# Refining an antibody against BPUM_1088

The target is BPUM_1088, a UPF0738 protein from Bacillus pumilus. The site spans strands bearing hydrophobic and polar side chains, an acidic loop, and neighbouring loops and helical residues.

Target sequence: MQNRIEIAEATLKEDRLILTTKSEEQIQKAKASGQMLVDSDHFAFVYILENEESFSYLILGEDTWAPLKEAMTLDIPVYLAAEGHSLELIQLHQELHYLIDNIKDNANYGDMEEKVKSTFL

Starting antibody Fv: VH: EVQLVQSGAEVKKPGESLKISCKGSGYTFTDYTIAWVRQMPGKGLEWMGMIYPDLGIARYSPSFQGQVTISADKSITTAYLQWSSLKASDTAMYYCARVEISLGHALRYWGQGTLVTVSS VL: DIVMTQTPLSSPVTLGQPASISCRSSQSLVRSNGDNRLSWLQQRPGQPPRLLIYKASNRASGVPDRFSGSGAGTDFTLKISRVEAEDVGVYYCMQTLRAPYTFGGGTKVEIK

All structures and binding outcomes here are computational predictions, and none has been measured. Antibody residues carry HC (heavy chain) or LC (light chain), while unprefixed residues belong to the target. Numbering is sequential along each chain. Each candidate is built on, and compared with, the best design so far.

## Candidate 1

Does the antibody bind the target better with HC T33V?

Prediction: No, about the same.

Threonine and valine both rest against target F55 from the first heavy-chain binding loop, CDR-H1. Their shapes are similar, so the hydroxyl appears dispensable. The starting design stays.

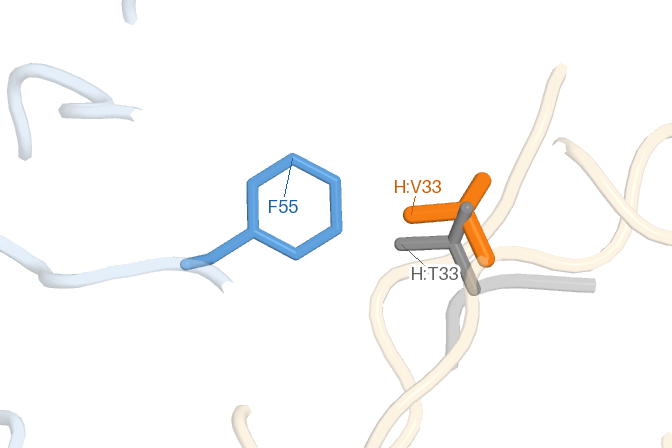
HC T33V beside target F55, with the old side chain gray, the new one orange and the target blue. Dashes in these pictures mark polar contacts in a single prediction; the text follows the consensus of the predictions, so the two can differ.

## Candidate 2

Is binding enhanced by HC Y52F + HC S102H?

Prediction: No, diminished.

In CDR-H2, phenylalanine keeps tyrosine's contacts with target L37, I48 and F55 but loses Y57. HC 102, in CDR-H3, stays at the fringe of the acidic loop. Either swap could be responsible, and neither is kept.

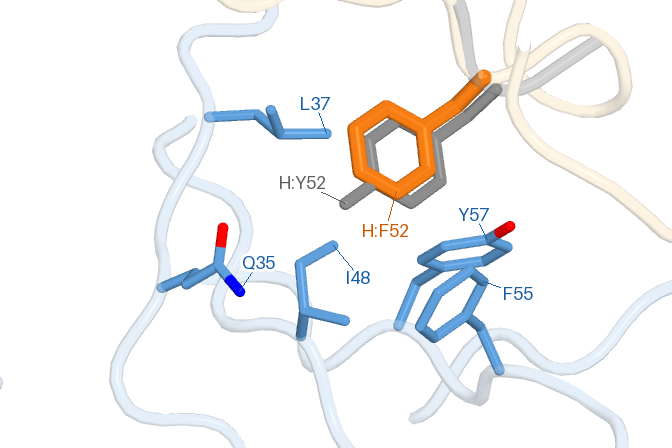
HC Y52F with target Q35, L37, I48, F55 and Y57.

## Candidate 3

Is binding increased, decreased or unchanged by HC I101H?

Prediction: Decreased.

The CDR-H3 isoleucine lies against target E53, S54 and F55. Histidine meets E50 and F55 in a shifted pose, while HC H105 stops packing against E50 and HC D54 loses its hydrogen bond to Y57. In these surroundings, accommodating the ring may cost contacts elsewhere. The swap is dropped.

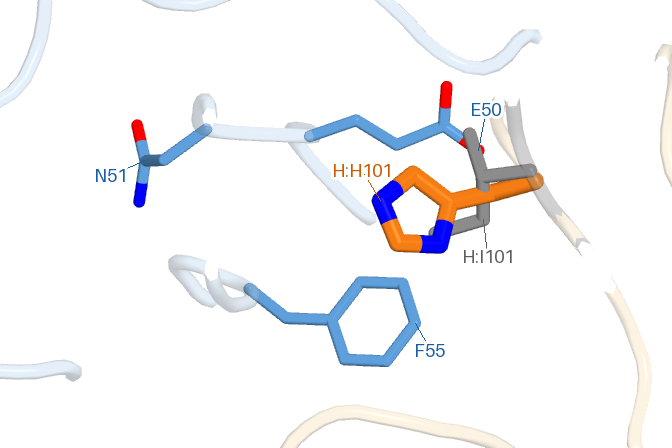
HC I101H with target E50, N51 and F55, the old binder overlaid on the new pose.

## Candidate 4

What binding outcome is expected from HC R59Y?

Prediction: Likely comparable to the best design so far.

This CDR-H2 arginine forms a salt bridge with target E95 and a hydrogen bond to the M36 backbone. Tyrosine gives these up, keeps touching L37 and adds Q35. New contacts may offset the losses, but arginine stays.

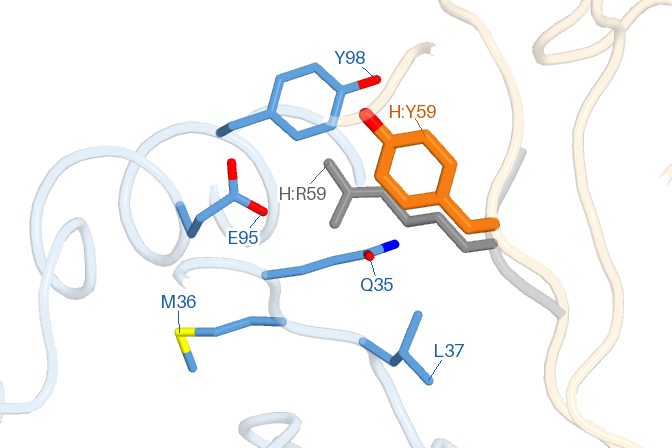
HC R59Y with target Q35, M36, L37 and E95.

## Candidate 5

Does the antibody bind better with HC S102I?

Prediction: No, worse.

Both side chains only graze target E52 and E53. Nearby, HC I101 loses contact with E53 and HC H105 with F55, so the added bulk may unsettle CDR-H3. Serine is retained.

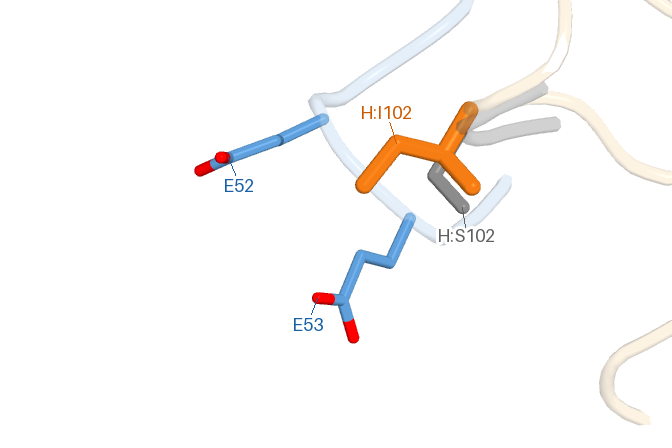
HC S102I beside target E52 and E53.

## Candidate 6

Is binding enhanced by HC I101N + HC H105Y?

Prediction: Yes, enhanced.

Asparagine keeps only target F55 among isoleucine's partners. Further along CDR-H3, tyrosine preserves histidine's hydrogen bond and packing with E50 but leaves F55. These contacts do not readily explain the gain or show which swap supplies it. Both are carried forward.

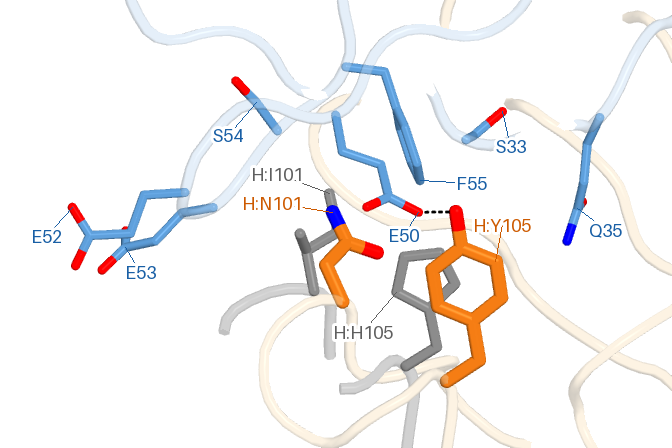
HC I101N + HC H105Y with target E50, E53, S54 and F55.

## Candidate 7

Does LC R31F leave binding increased, decreased or unchanged?

Prediction: Slightly increased.

In CDR-L1, arginine pairs with target E50 and hydrogen-bonds to the A32 backbone. Phenylalanine instead settles against S33 and I90. Covering nonpolar surface may repay the lost polar bonds, and the swap is kept.

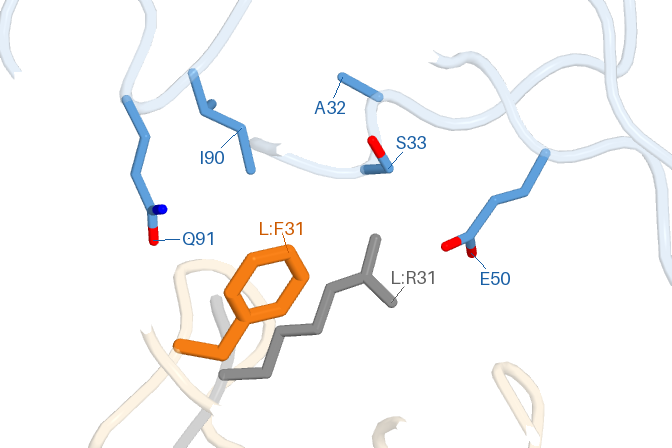
LC R31F with target A32, S33, E50 and I90.

## Candidate 8

What binding outcome is expected from HC Y52N + LC A99L?

Prediction: Likely greatly impaired.

HC Y52 normally lies against target L37, I48, F55 and Y57, while LC A99 in CDR-L3 skims Q35 and Y98. The altered antibody cannot be placed reliably, so its contacts are unknown. Removing a ring from that hydrophobic patch is a plausible cause, though it is not tested alone. The pair is dropped.

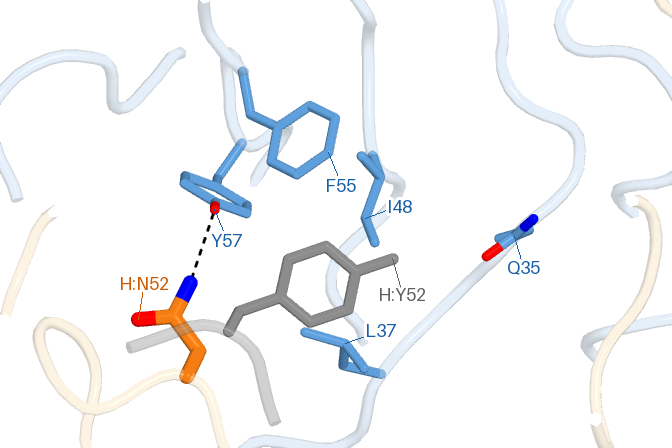
HC Y52N with target L37, I48, F55 and Y57.

## Candidate 9

Does the antibody bind better with LC A99L alone?

Prediction: No, slightly worse.

Leucine reaches target Q35 more fully than alanine does, but LC D1 loses a hydrogen bond to Y98. The small penalty suggests that the previous large one stems from HC Y52N or the combination. The best design so far stands.

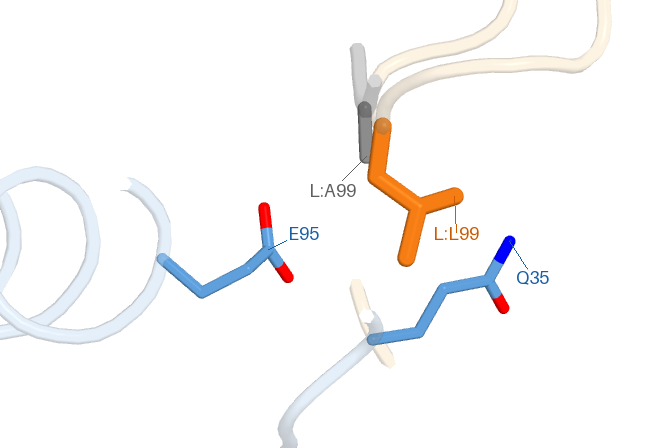
LC A99L with target Q35 and E95.

## Candidate 10

Is binding enhanced by HC D54L + LC P100I?

Prediction: No, diminished.

In CDR-H2, leucine still touches target Y57, but aspartate's hydrogen bond to it and a backbone hydrogen bond to Q2 disappear. In CDR-L3, isoleucine only brushes Y98, where proline sat snugly. Either loss could matter, and neither swap is kept.

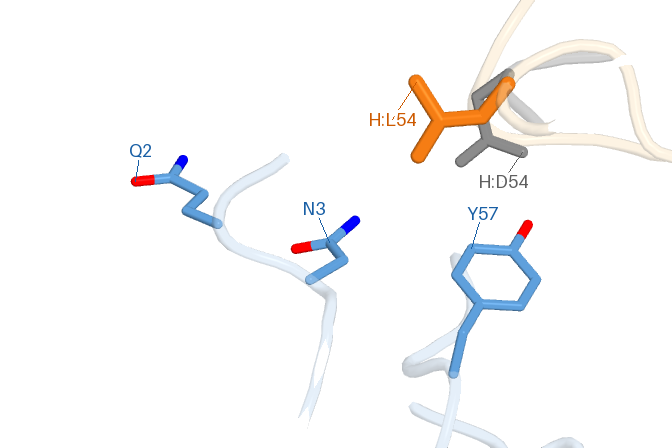
HC D54L with target Q2, N3 and Y57.

## Candidate 11

Is binding increased, decreased or unchanged by HC Y32H + HC T33V?

Prediction: Increased.

HC 32 trades a glancing contact with target F55 for one with E53, while valine stays against F55. CDR-H2 gains hydrogen bonds to Q35, N3 and R4, so the benefit may be indirect. Valine alone was neutral in an earlier design, which hints at a role for histidine or the pairing. Both are carried forward.

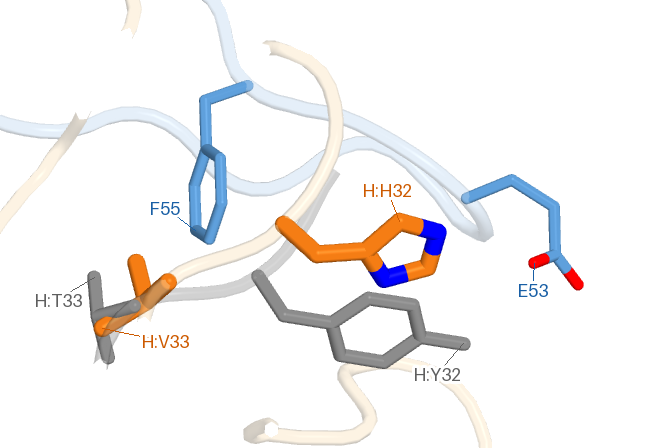
HC Y32H + HC T33V with target E53 and F55.

## Candidate 12

What binding outcome is expected from HC N101H?

Prediction: Likely slightly improved.

Asparagine touches target F55 and hydrogen-bonds to the S54 backbone. Histidine bonds to the N51 backbone instead and spreads across E50, E53, S54 and F55. Unlike in candidate 3, it replaces asparagine and has new neighbours, including HC Y105, which may explain the different result. The swap is kept.

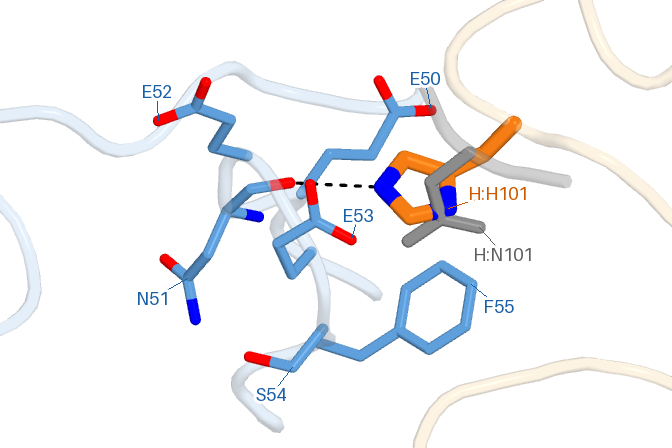
HC N101H with target residues E50 through F55.

## Candidate 13

Does the antibody bind better with HC L55F + HC I57M?

Prediction: No, slightly worse.

In CDR-H2, phenylalanine extends beyond leucine's contact with target Y57 to R4, L37, D39, V46 and I59. Methionine keeps D39 but loses isoleucine's hold on L37 and V38. The ring's wider reach may not make up for that loss, and both swaps are dropped.

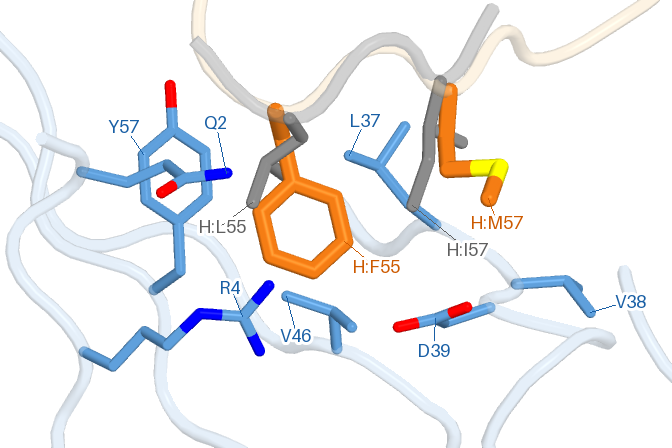
HC L55F + HC I57M with target L37, V38, D39, V46 and Y57.

## Candidate 14

Is binding enhanced by HC Y105Q + LC R98T?

Prediction: No, diminished.

Glutamine retains the hydrogen bond to target E50 but exchanges tyrosine's packing against Q35 and E50 for F55. In CDR-L3, threonine loses arginine's faint contacts with Q91 and Q94. The missing ring may matter, although the swaps cannot be separated. Neither is kept.

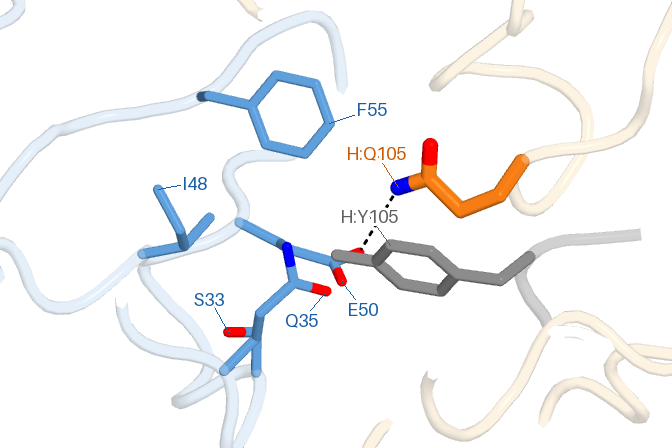
HC Y105Q with target Q35, E50 and F55.

## Candidate 15

Does LC F31H leave binding increased, decreased or unchanged?

Prediction: Essentially unchanged.

Histidine replaces packing against target S33 and I90 with a hydrogen bond to the S33 backbone, while LC S32 takes over the I90 contact. The trade appears even, and phenylalanine stays.

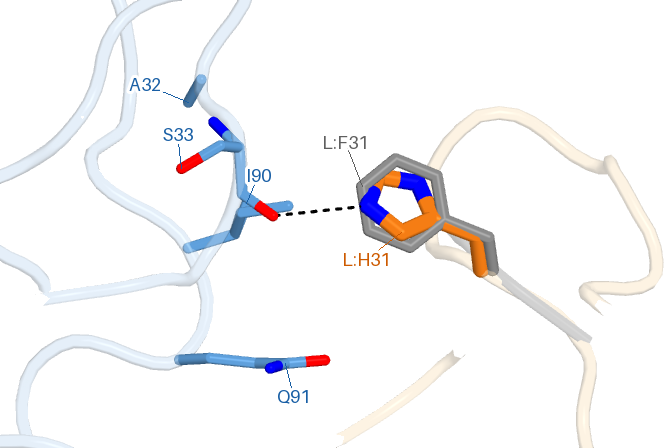
LC F31H with target A32, S33, I90 and Q91.

## Candidate 16

What binding outcome is expected from LC L97T + LC A99L?

Prediction: Likely improved.

In CDR-L3, threonine gives up a marginal contact with target Q91, and the new leucine reaches Q35 where alanine had no lasting partner. Since LC A99L alone was slightly unfavorable earlier, the gain may depend on threonine or on the swaps adopted since. Both are carried forward.

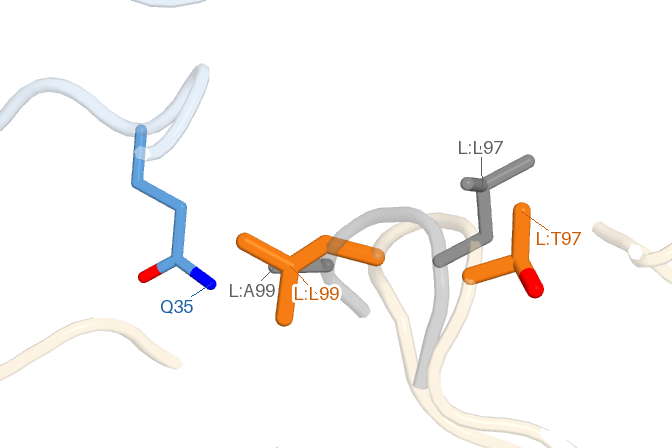
LC L97T + LC A99L with target Q35.

## Candidate 17

Does the antibody bind better with HC L55I + LC F31K?

Prediction: No, about the same.

Isoleucine keeps target Y57 and adds V46, while lysine trades contact with I90 for a hydrogen bond to Q91. HC H101 also loses E53 and S54. Gains and losses seem to cancel, and the pair is not adopted.

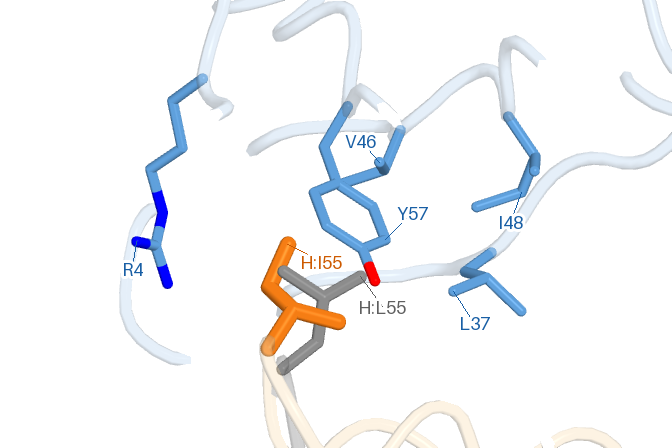
HC L55I with target L37, V46 and Y57.

## Candidate 18

Is binding enhanced by HC A58W?

Prediction: No, greatly diminished.

Alanine has no stable target contact, and tryptophan scarcely reaches L37. Next door, HC I57 leaves V38 and D39 and picks up V46, suggesting that the bulky ring distorts CDR-H2. Alanine is retained.

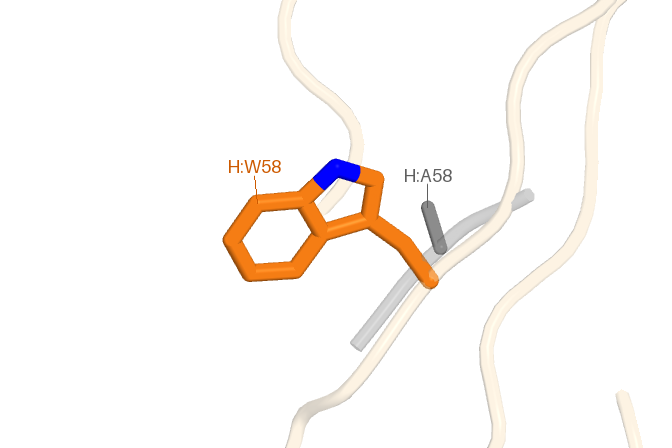
HC A58W, with no target residue near enough to be drawn.

## Candidate 19

Is binding increased, decreased or unchanged by LC R37H?

Prediction: Essentially unchanged.

This CDR-L1 arginine forms a salt bridge with target E50 in the starting design but by now hardly reaches it. Histidine makes no consistent contact, and there is apparently little left to lose. Arginine stays.

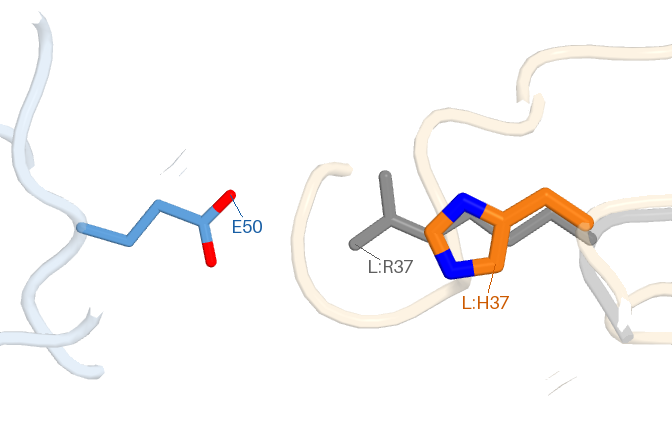
LC R37H with target E50.

## The resulting design

Candidate 16 is the overall best, with predicted binding far better than at the start. It carries HC Y32H + HC T33V + HC I101H + HC H105Y + LC R31F + LC L97T + LC A99L, and its interface is modelled with confidence.

Final sequence: VH: EVQLVQSGAEVKKPGESLKISCKGSGYTFTDHVIAWVRQMPGKGLEWMGMIYPDLGIARYSPSFQGQVTISADKSITTAYLQWSSLKASDTAMYYCARVEHSLGYALRYWGQGTLVTVSS VL: DIVMTQTPLSSPVTLGQPASISCRSSQSLVFSNGDNRLSWLQQRPGQPPRLLIYKASNRASGVPDRFSGSGAGTDFTLKISRVEAEDVGVYYCMQTTRLPYTFGGGTKVEIK

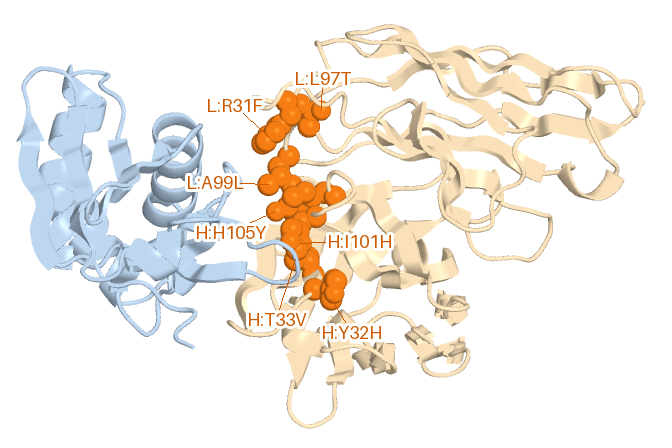
The final complex, with the target pale blue, the antibody pale orange and side chains that differ from the start as orange spheres.

## What this target wants from a binder

The predictions favor hydrophobic cover over the target's strands, edged by polar bonds. Tyrosine at HC 52 covers L37, I48 and F55 while hydrogen-bonding to Q35. Aliphatic side chains at HC 33, HC 55 and HC 57 meet F55, Y57 and L37 respectively. At the edges, HC D54 bonds to N3 and R4, and HC R59 pairs with E95, although tyrosine does comparably at HC 59.

Around target E50 and the acidic loop, the models favor rings that can also hydrogen-bond: tyrosine at HC 105 and, in the later surroundings, histidine at HC 101. LC 31 suits phenylalanine against I90 but accepts histidine. Leucine at LC 99 against Q35 is favored alongside LC T97, and histidine at HC 32 alongside HC V33.

The predictions argue against bulk at HC 58 and HC 102, even though both lie at the margins of the interface. They also disfavor the paired swaps that replace HC Y52, HC D54 or HC Y105 and, more mildly, HC I57. Extra contacts alone do not ensure better predicted binding, so judge each swap together with its neighbours.